# Refining a minibinder against 5-formyltetrahydrofolate cyclo-ligase

The binder covered a surface made mostly of loops on 5-formyltetrahydrofolate cyclo-ligase from Flavobacteriales, where hydrophobic side chains lay among charged groups and exposed backbone. No binding measurements enter this account: every structure and every outcome was predicted.

Target sequence: MKKNQARKKYKAFRNKLSDLKIKKLSNQIFQQSLKLKIWNKYTYMLYRPIKAKKEVDPSGFFEILNSDSKNILYPKINFKKNIINAFLFTNKTKFEINKFGIEEPCDNITFDPKMIEVVFVPLLSFDIEGNRVGYGAGFYDKFLKECDYNILKIGLSFFEPETRIEDTNASDIKLDYCITPQKVFSF

Starting binder, 90 residues: MFTPEDLIEMLRALPLFDEKTDRVFLEEVEKGLEEHPDFSETQKANFGARAFKGSREFAEEKREKGIEPSEEELRKAFSKIVRKAVSEVQ

Predicted structure:
């Protein structure tokens, strides 16, 4: 399956999900994640789910990380430079919705990407080899290149993997794991 | 505002290994923060992450080799790791 075919297919699948179904599936994804040995790290990057795009809601991940006093980061997109910056979450962090409907942190505590140990990556679909399909801008591929080589890259998906995404680039960065409501995939 | 006290409390919640190791680590981090009261919030956050990661790696290496460092050995190692972390955020 080509990336554009996968985008069309999984956008259609997401569009059929109710808010209640999204909440249920996102909780099941969180429950599956507890099988991984990823919770002994210090610095984790989450994302704020875009409701209009019906993304997986990582709130369960936030709750466990925050309760354990982990270093939690959130992305802010610099559209001028076409990059993602990582920002530290504190108990004083406020979020604003940008012009694209994305919640972003307001404060300026930037974080060195080389120090990030785990990244939860939003995606539309993935394959059995750990290739992922996003919205097409390549922001996470660029961001992950700035990260430490050994960073754990974890996808969160409502849906089962494709057998193969055919039109991958050499510059594309694979996942280490992807978590679905039914199981954890290792690559 | 993200203060030195905020950083210490976050790090205190994340034990490295045992009481001796954790105590010496926090003492060396506190010394580093006291020597750099002008650190920005960004510098403090990145300093803390670097100091913790380096110290955890040291403690894990010693545990894997079955070595129990003395308090003096811990202090020497963590002081060096903290100085490196300071250098990297300036």

In the starting model, the binder's third helix ran along the target stretch from Asn108 to Glu117 and also reached target Tyr42. The first helix and the loop after it met the target around Tyr42 and Lys70, while the binder's N-terminus lay by target Leu88, Lys92 and Ile109. Each design was made from, and compared with, the best one so far, called the reference.

## The third helix and its neighbours

F52N with K53Y had no appreciable effect on predicted binding. On the binder's third helix, Asn52 rested against target Tyr42 as Phe52 had, and Tyr53 took over the contact of Lys53 with target Met115. Both positions seemed able to meet their partners with quite different side chains. The starting design remained the reference.

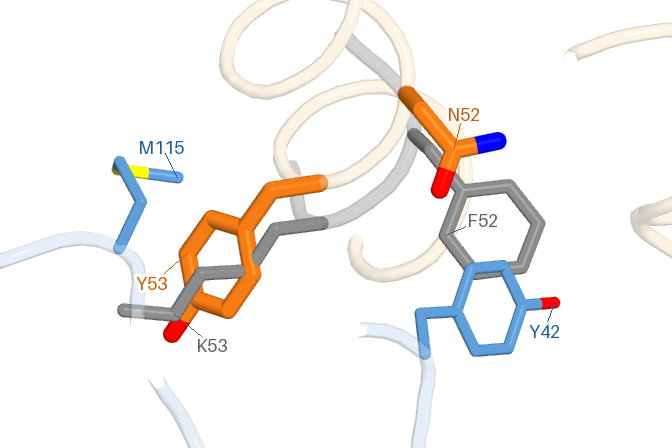
F52N and K53Y beside target Tyr42 and Met115, with old side chains in gray, new ones in orange and target residues in blue. These views use one predicted model apiece and draw its polar contacts as dashes; some don't hold up in repeat predictions, and the text doesn't count them.

M10F rendered the modelled binder far less sticky toward the target. Met10, on the first helix, had only grazed target Tyr42, Ser69 and Asn71, yet with Phe10 the binder could not be placed reliably. A rigid ring may have fitted poorly where a flexible chain could bend aside.

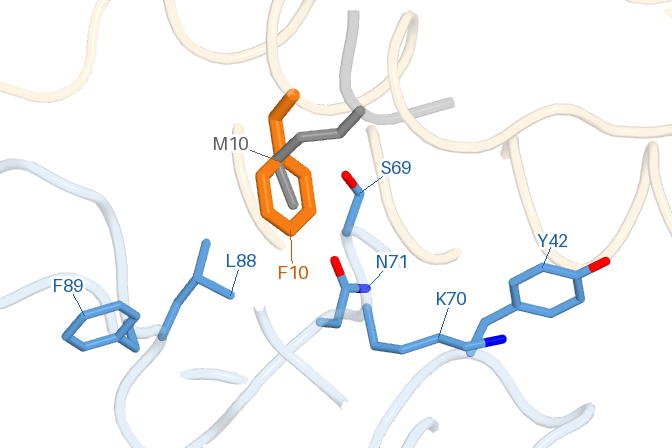
M10F near target Tyr42, Ser69, Lys70 and Asn71.

L7S with R50E was expected to weaken the complex greatly. Binder Leu7, on the first helix, had no consistent target contact, whereas Arg50, on the third, formed a salt bridge with target Asp112 and leaned on Met115. The variant had no dependable binding arrangement. Placing a carboxylate opposite Asp112 was the likely problem, although losing Leu7 could also have disturbed the binder's own fold.

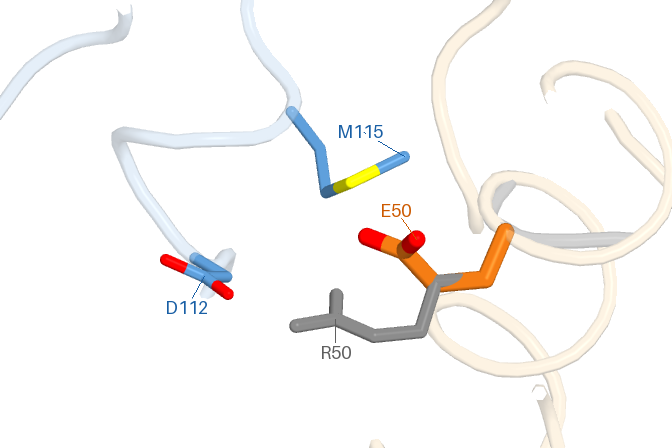
R50E, laid onto the earlier design's pose, beside target Asp112 and Met115.

For the N46F variant, predicted binding was far weaker than the reference's. Asn46, on the binder's third helix, had hydrogen-bonded to the backbone of target Thr110 and Asp112 while lying against Phe111. A phenyl ring cannot replace an amide as donor and acceptor, which may be why no convincing complex emerged.

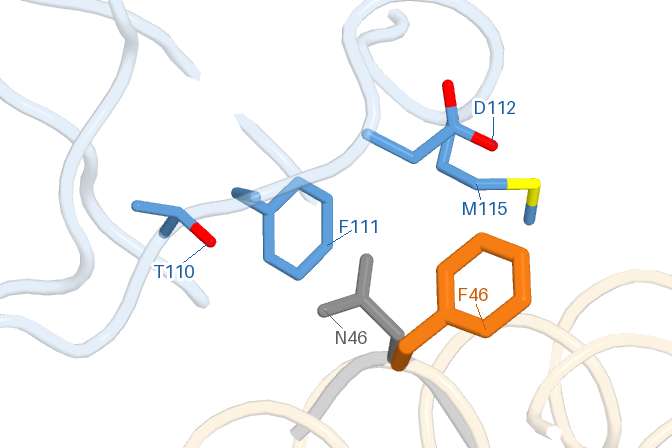
N46F, laid onto the earlier design's pose, with target Thr110, Phe111 and Asp112.

M1E with R56N deserved a look because it severely impaired modelled binding. Binder Met1 had bonded through its backbone to target Lys92, and Arg56, on the third helix, had formed a salt bridge with target Glu117. The variant's position on the target was uncertain. Short, neutral asparagine could not preserve that ion pair, a plausible cause, but the replacements were not tested separately. The reference was still the starting design.

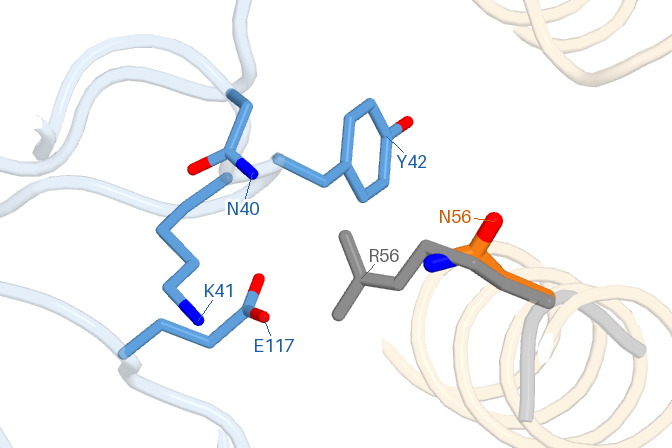
R56N near target Asn40, Lys41, Tyr42 and Glu117.

## The Ser69 loop and the edge at Ile109 on the target

M10K improved predicted binding. Where binder Met10 had merely brushed the surface, Lys10 donated hydrogen bonds to the backbone of target Ser69 and Lys70. Lysine keeps a flexible stem but ends in an ammonium group, which probably suited the carbonyls of this loop. Although the bond between binder Met1 and target Lys92 disappeared, this design became the reference.

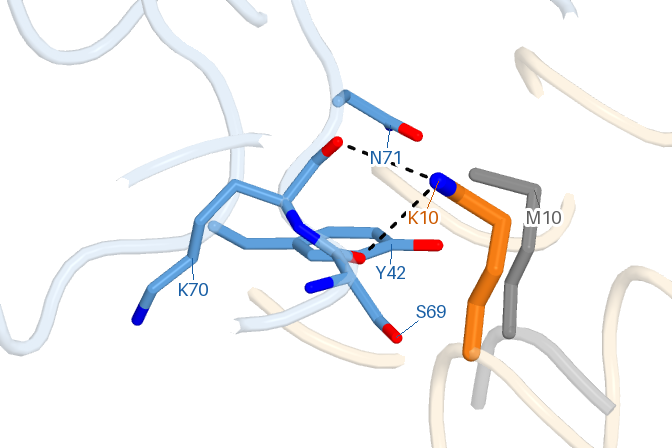
M10K beside target Tyr42, Ser69, Lys70 and Asn71.

K10Y made the binder much less sticky in the prediction. In place of a complex with binder Lys10 bonded to target Ser69 and Lys70, there was no trustworthy placement. Together with M10F, this suggested that the site was unsuited to an aromatic ring, even one bearing a hydroxyl.

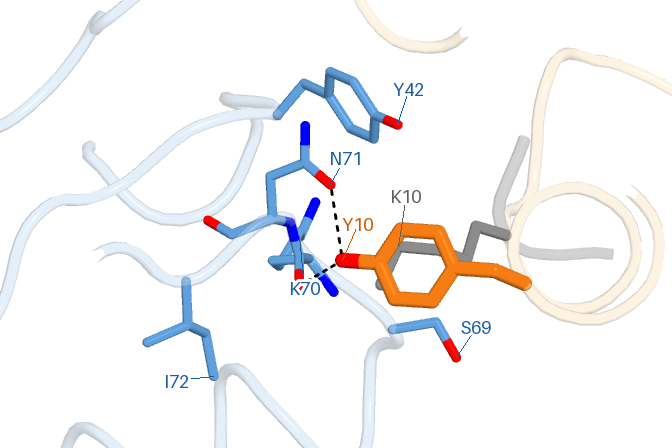
K10Y near target Tyr42 and the stretch from Ser69 to Ile72.

E41K was expected to weaken the complex. On the binder's third helix, Glu41 and Lys41 both lay against target Ile109, so the contacts did not explain the cost of reversing the charge. Glu41 was retained.

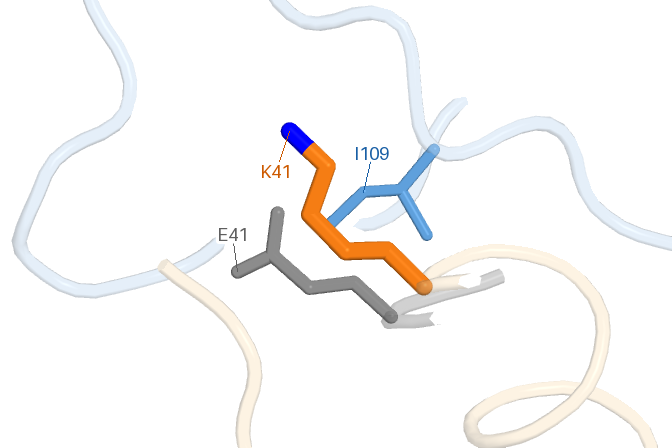
E41K beside target Ile109.

For the K10R variant, computed binding was on par with the reference's. Binder Arg10 traded the lysine's bonds to target Ser69 and Lys70 for hydrogen bonds to target Asn71 and the backbone of Phe89. A long, positively charged donor apparently mattered more than its exact partners. Lys10 stayed in the reference.

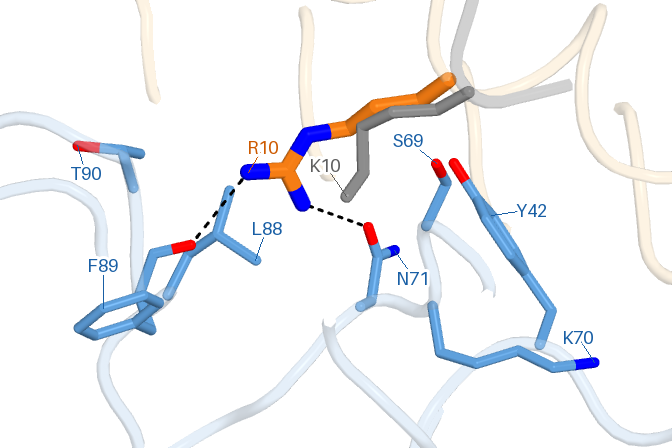
K10R among target Ser69, Lys70, Asn71 and Phe89.

## The aromatic patch at target Phe111 and Tyr42

A45Y with A49I was instructive because it sharply impaired predicted binding. Both alanines, on the binder's third helix, had sat against target Phe111, with Ala49 also touching Tyr42 and Met115. The larger residues kept Phe111: Tyr45 also reached target Leu88 and Ile109 and hydrogen-bonded to Asn71, which Ile49 touched too.

However, the binder shifted. Its Leu11 and Leu14 left target Tyr42, and its Asn46 left Phe111. Added bulk at one or both positions probably kept the helix from seating closely, so that new local contacts came at the expense of established ones.

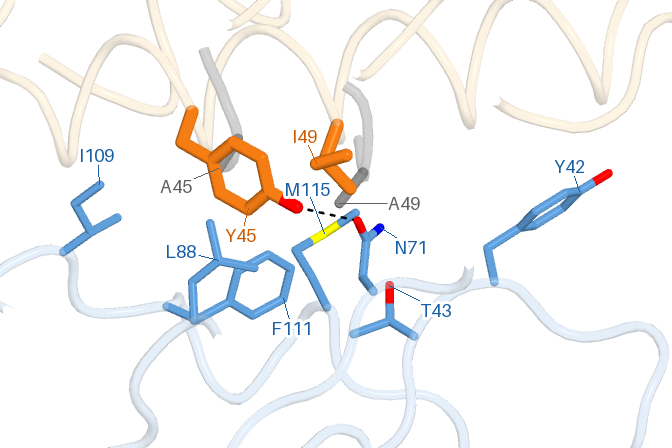
A45Y and A49I with target Tyr42, Asn71, Leu88, Ile109, Phe111 and Met115.

T21S with F52M left the modelled binder about as sticky as before. Position 21, on the second helix, had no lasting target contact with either side chain, and Met52 lay against target Tyr42 as Phe52 had. That contact again appeared not to require a ring on the binder. Neither replacement was kept.

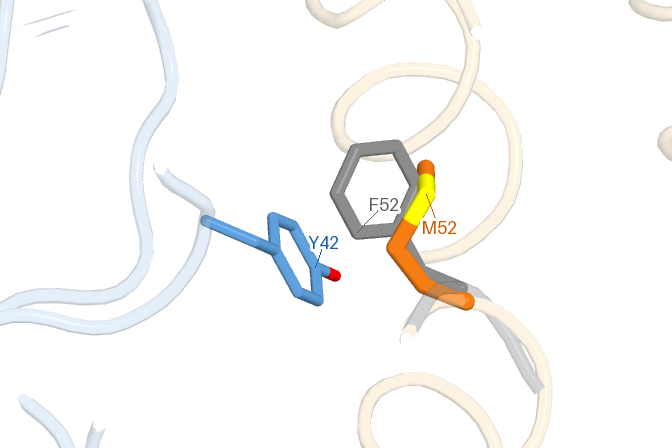
F52M beside target Tyr42.

L14P was expected to loosen the complex. In the loop after the binder's first helix, Leu14 had touched target Tyr42 and Lys70, whereas Pro14 kept only Tyr42. Binder Lys10 also lost its bond to Lys70, Leu11 its contact with Tyr42, and Asn46 its contact with Phe111, although binder Arg56 newly touched Tyr42. Proline restricts the backbone and may have reshaped the loop enough to unsettle these contacts.

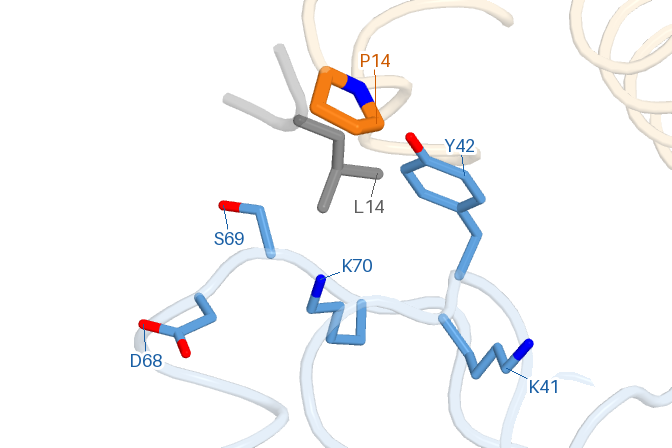
L14P near target Lys41, Tyr42, Asp68, Ser69 and Lys70.

## The target stretch from Thr110 to Met115

R50V with K53D was predicted to weaken the complex drastically. Binder Arg50 had paired with target Asp112, and both Arg50 and Lys53 had rested on Met115. No reliable placement was found for the variant. As with R50E, removing positive charge and adding an acid near Asp112 looked unfavorable, though the share of each replacement was unresolved.

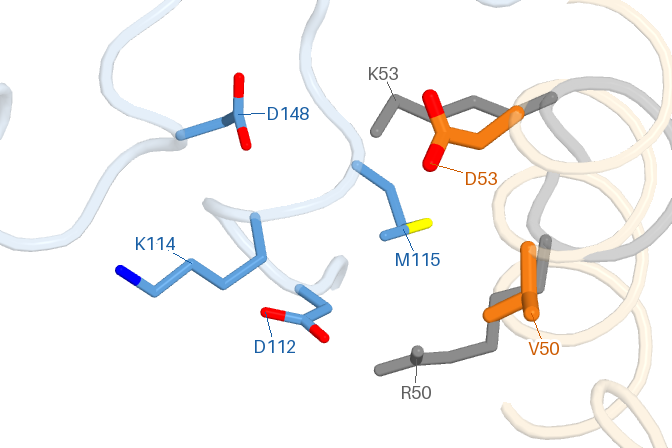
R50V and K53D, laid onto the earlier design's pose, with target Asp112, Lys114, Met115 and Asp148.

For the variant with T42S and K53R, expected binding was stronger than the reference's. On the third helix, binder Ser42 kept the threonine's hydrogen bond to the backbone of target Thr110 and also bonded to its side chain. Binder Arg53 preserved the contact with target Met115 and added a hydrogen bond to the backbone of Lys114. Serine's less hindered hydroxyl, arginine's longer reach, or both may have helped. The pair joined Lys10 in the new reference.

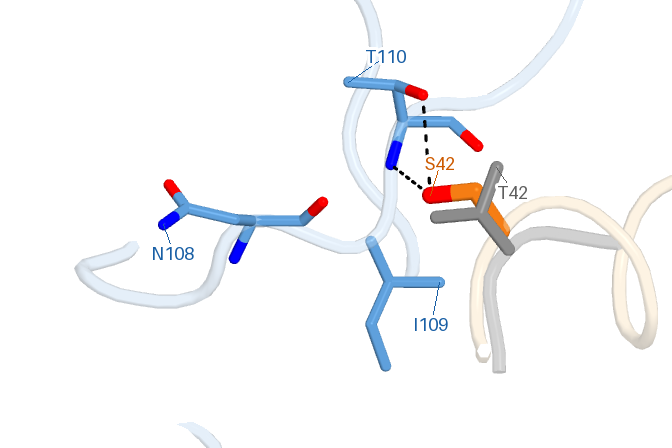
T42S beside target Asn108, Ile109 and Thr110.

## The binder's loops and the centre of the interface

L14V merited attention because it improved predicted binding. Binder Val14 touched target Tyr42 and Lys70 just as Leu14 had, and binder Ala49 lost its contact with Tyr42, so the contacts offered no clear explanation. Perhaps valine fitted more compactly without imposing proline's backbone constraint. This design became the reference.

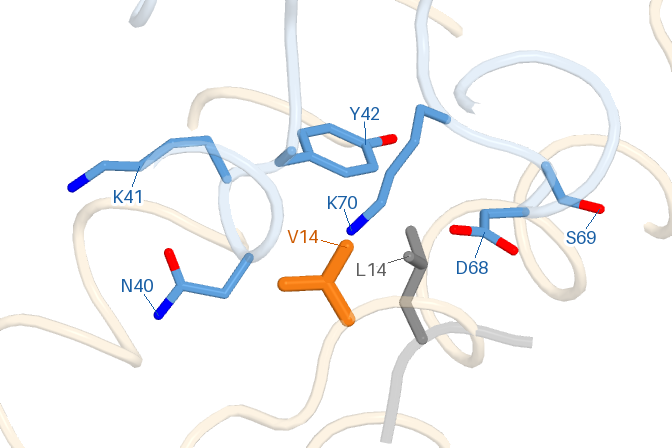
L14V near target Asn40 to Tyr42 and Asp68 to Lys70.

F2R with F52G rendered the modelled binder less sticky. Near the binder's N-terminus, Arg2 maintained the phenylalanine's contacts with target Leu88 and Thr90. Gly52, lacking a side chain, no longer met target Tyr42, and binder Arg56 lost a hydrogen bond to the backbone of target Asn40. Glycine, which also tends to destabilize helices, was the likelier cause, but a cost from Arg2 could not be excluded.

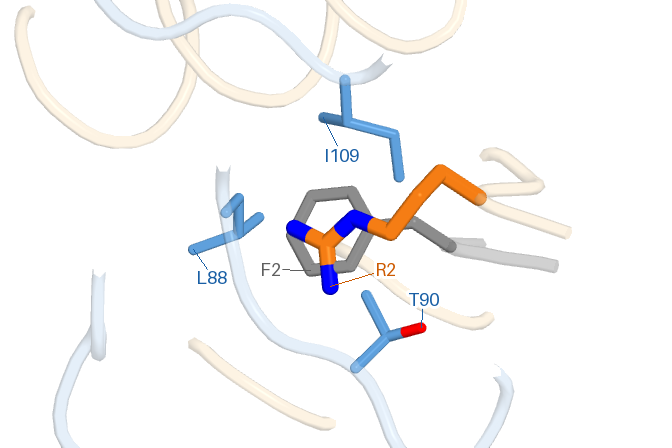
F2R beside target Leu88, Thr90 and Ile109.

N46H greatly weakened predicted binding. Binder His46 still touched target Phe111 and bonded to the backbone of Asp112, but lacked the asparagine's bond to Thr110. The binder moved, separating its Phe2 from target Leu88 and Thr90 and breaking the bond from its Ser42 to the Thr110 backbone. Taken with N46F, this suggested that even a polar ring could not match the size and geometry of the amide.

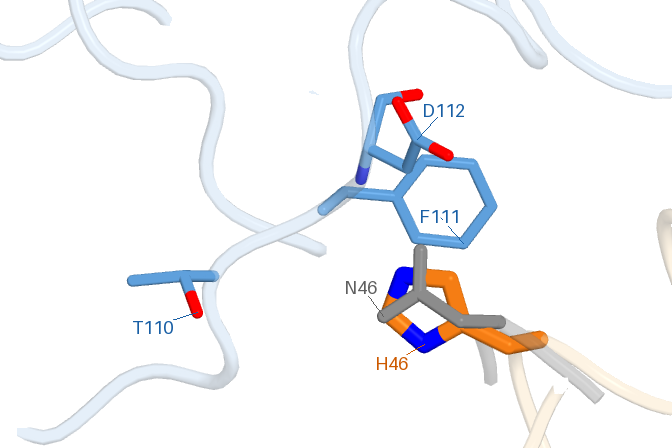
N46H with target Thr110, Phe111 and Asp112.

## The whole interface

The best design carried M10K, L14V, T42S and K53R, and was predicted to bind far better than the starting binder. Its interface was modelled with confidence and also showed a salt bridge between binder Arg53 and target Asp148.

Final sequence: MFTPEDLIEKLRAVPLFDEKTDRVFLEEVEKGLEEHPDFSESQKANFGARAFRGSREFAEEKREKGIEPSEEELRKAFSKIVRKAVSEVQ

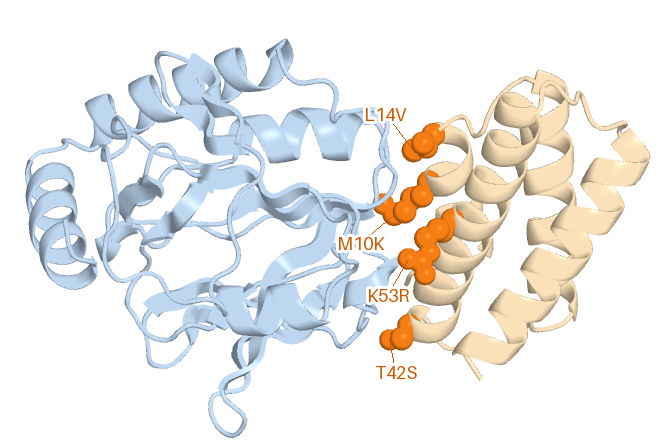
The whole final complex, with the target in pale blue, the binder in pale orange and the side chains that differ from the start as orange spheres.

The predictions favored a third helix seated close to the target stretch from Asn108 to Glu117. Compact polar residues, binder Ser42 and especially Asn46, bonded to exposed backbone, while small Ala45 and Ala49 lay against target Phe111. Farther along, binder Arg50, Arg53 and Arg56 met target Asp112, Asp148 and Glu117 respectively, although these positions were only ever changed alongside others.

Around target Tyr42 and Lys70, the predictions favored a flexible, positive donor at binder position 10, either lysine or arginine, with hydrophobic support from Leu11 and Val14. Binder position 52 accepted varied side chains that still reached Tyr42. The changes they disfavored in the binder were aromatic rings at 10 or 46, proline at 14, lysine at 41, enlarging 45 and 49 together, Gly52 combined with Arg2, and combinations that removed the positive charges facing the target's acidic residues.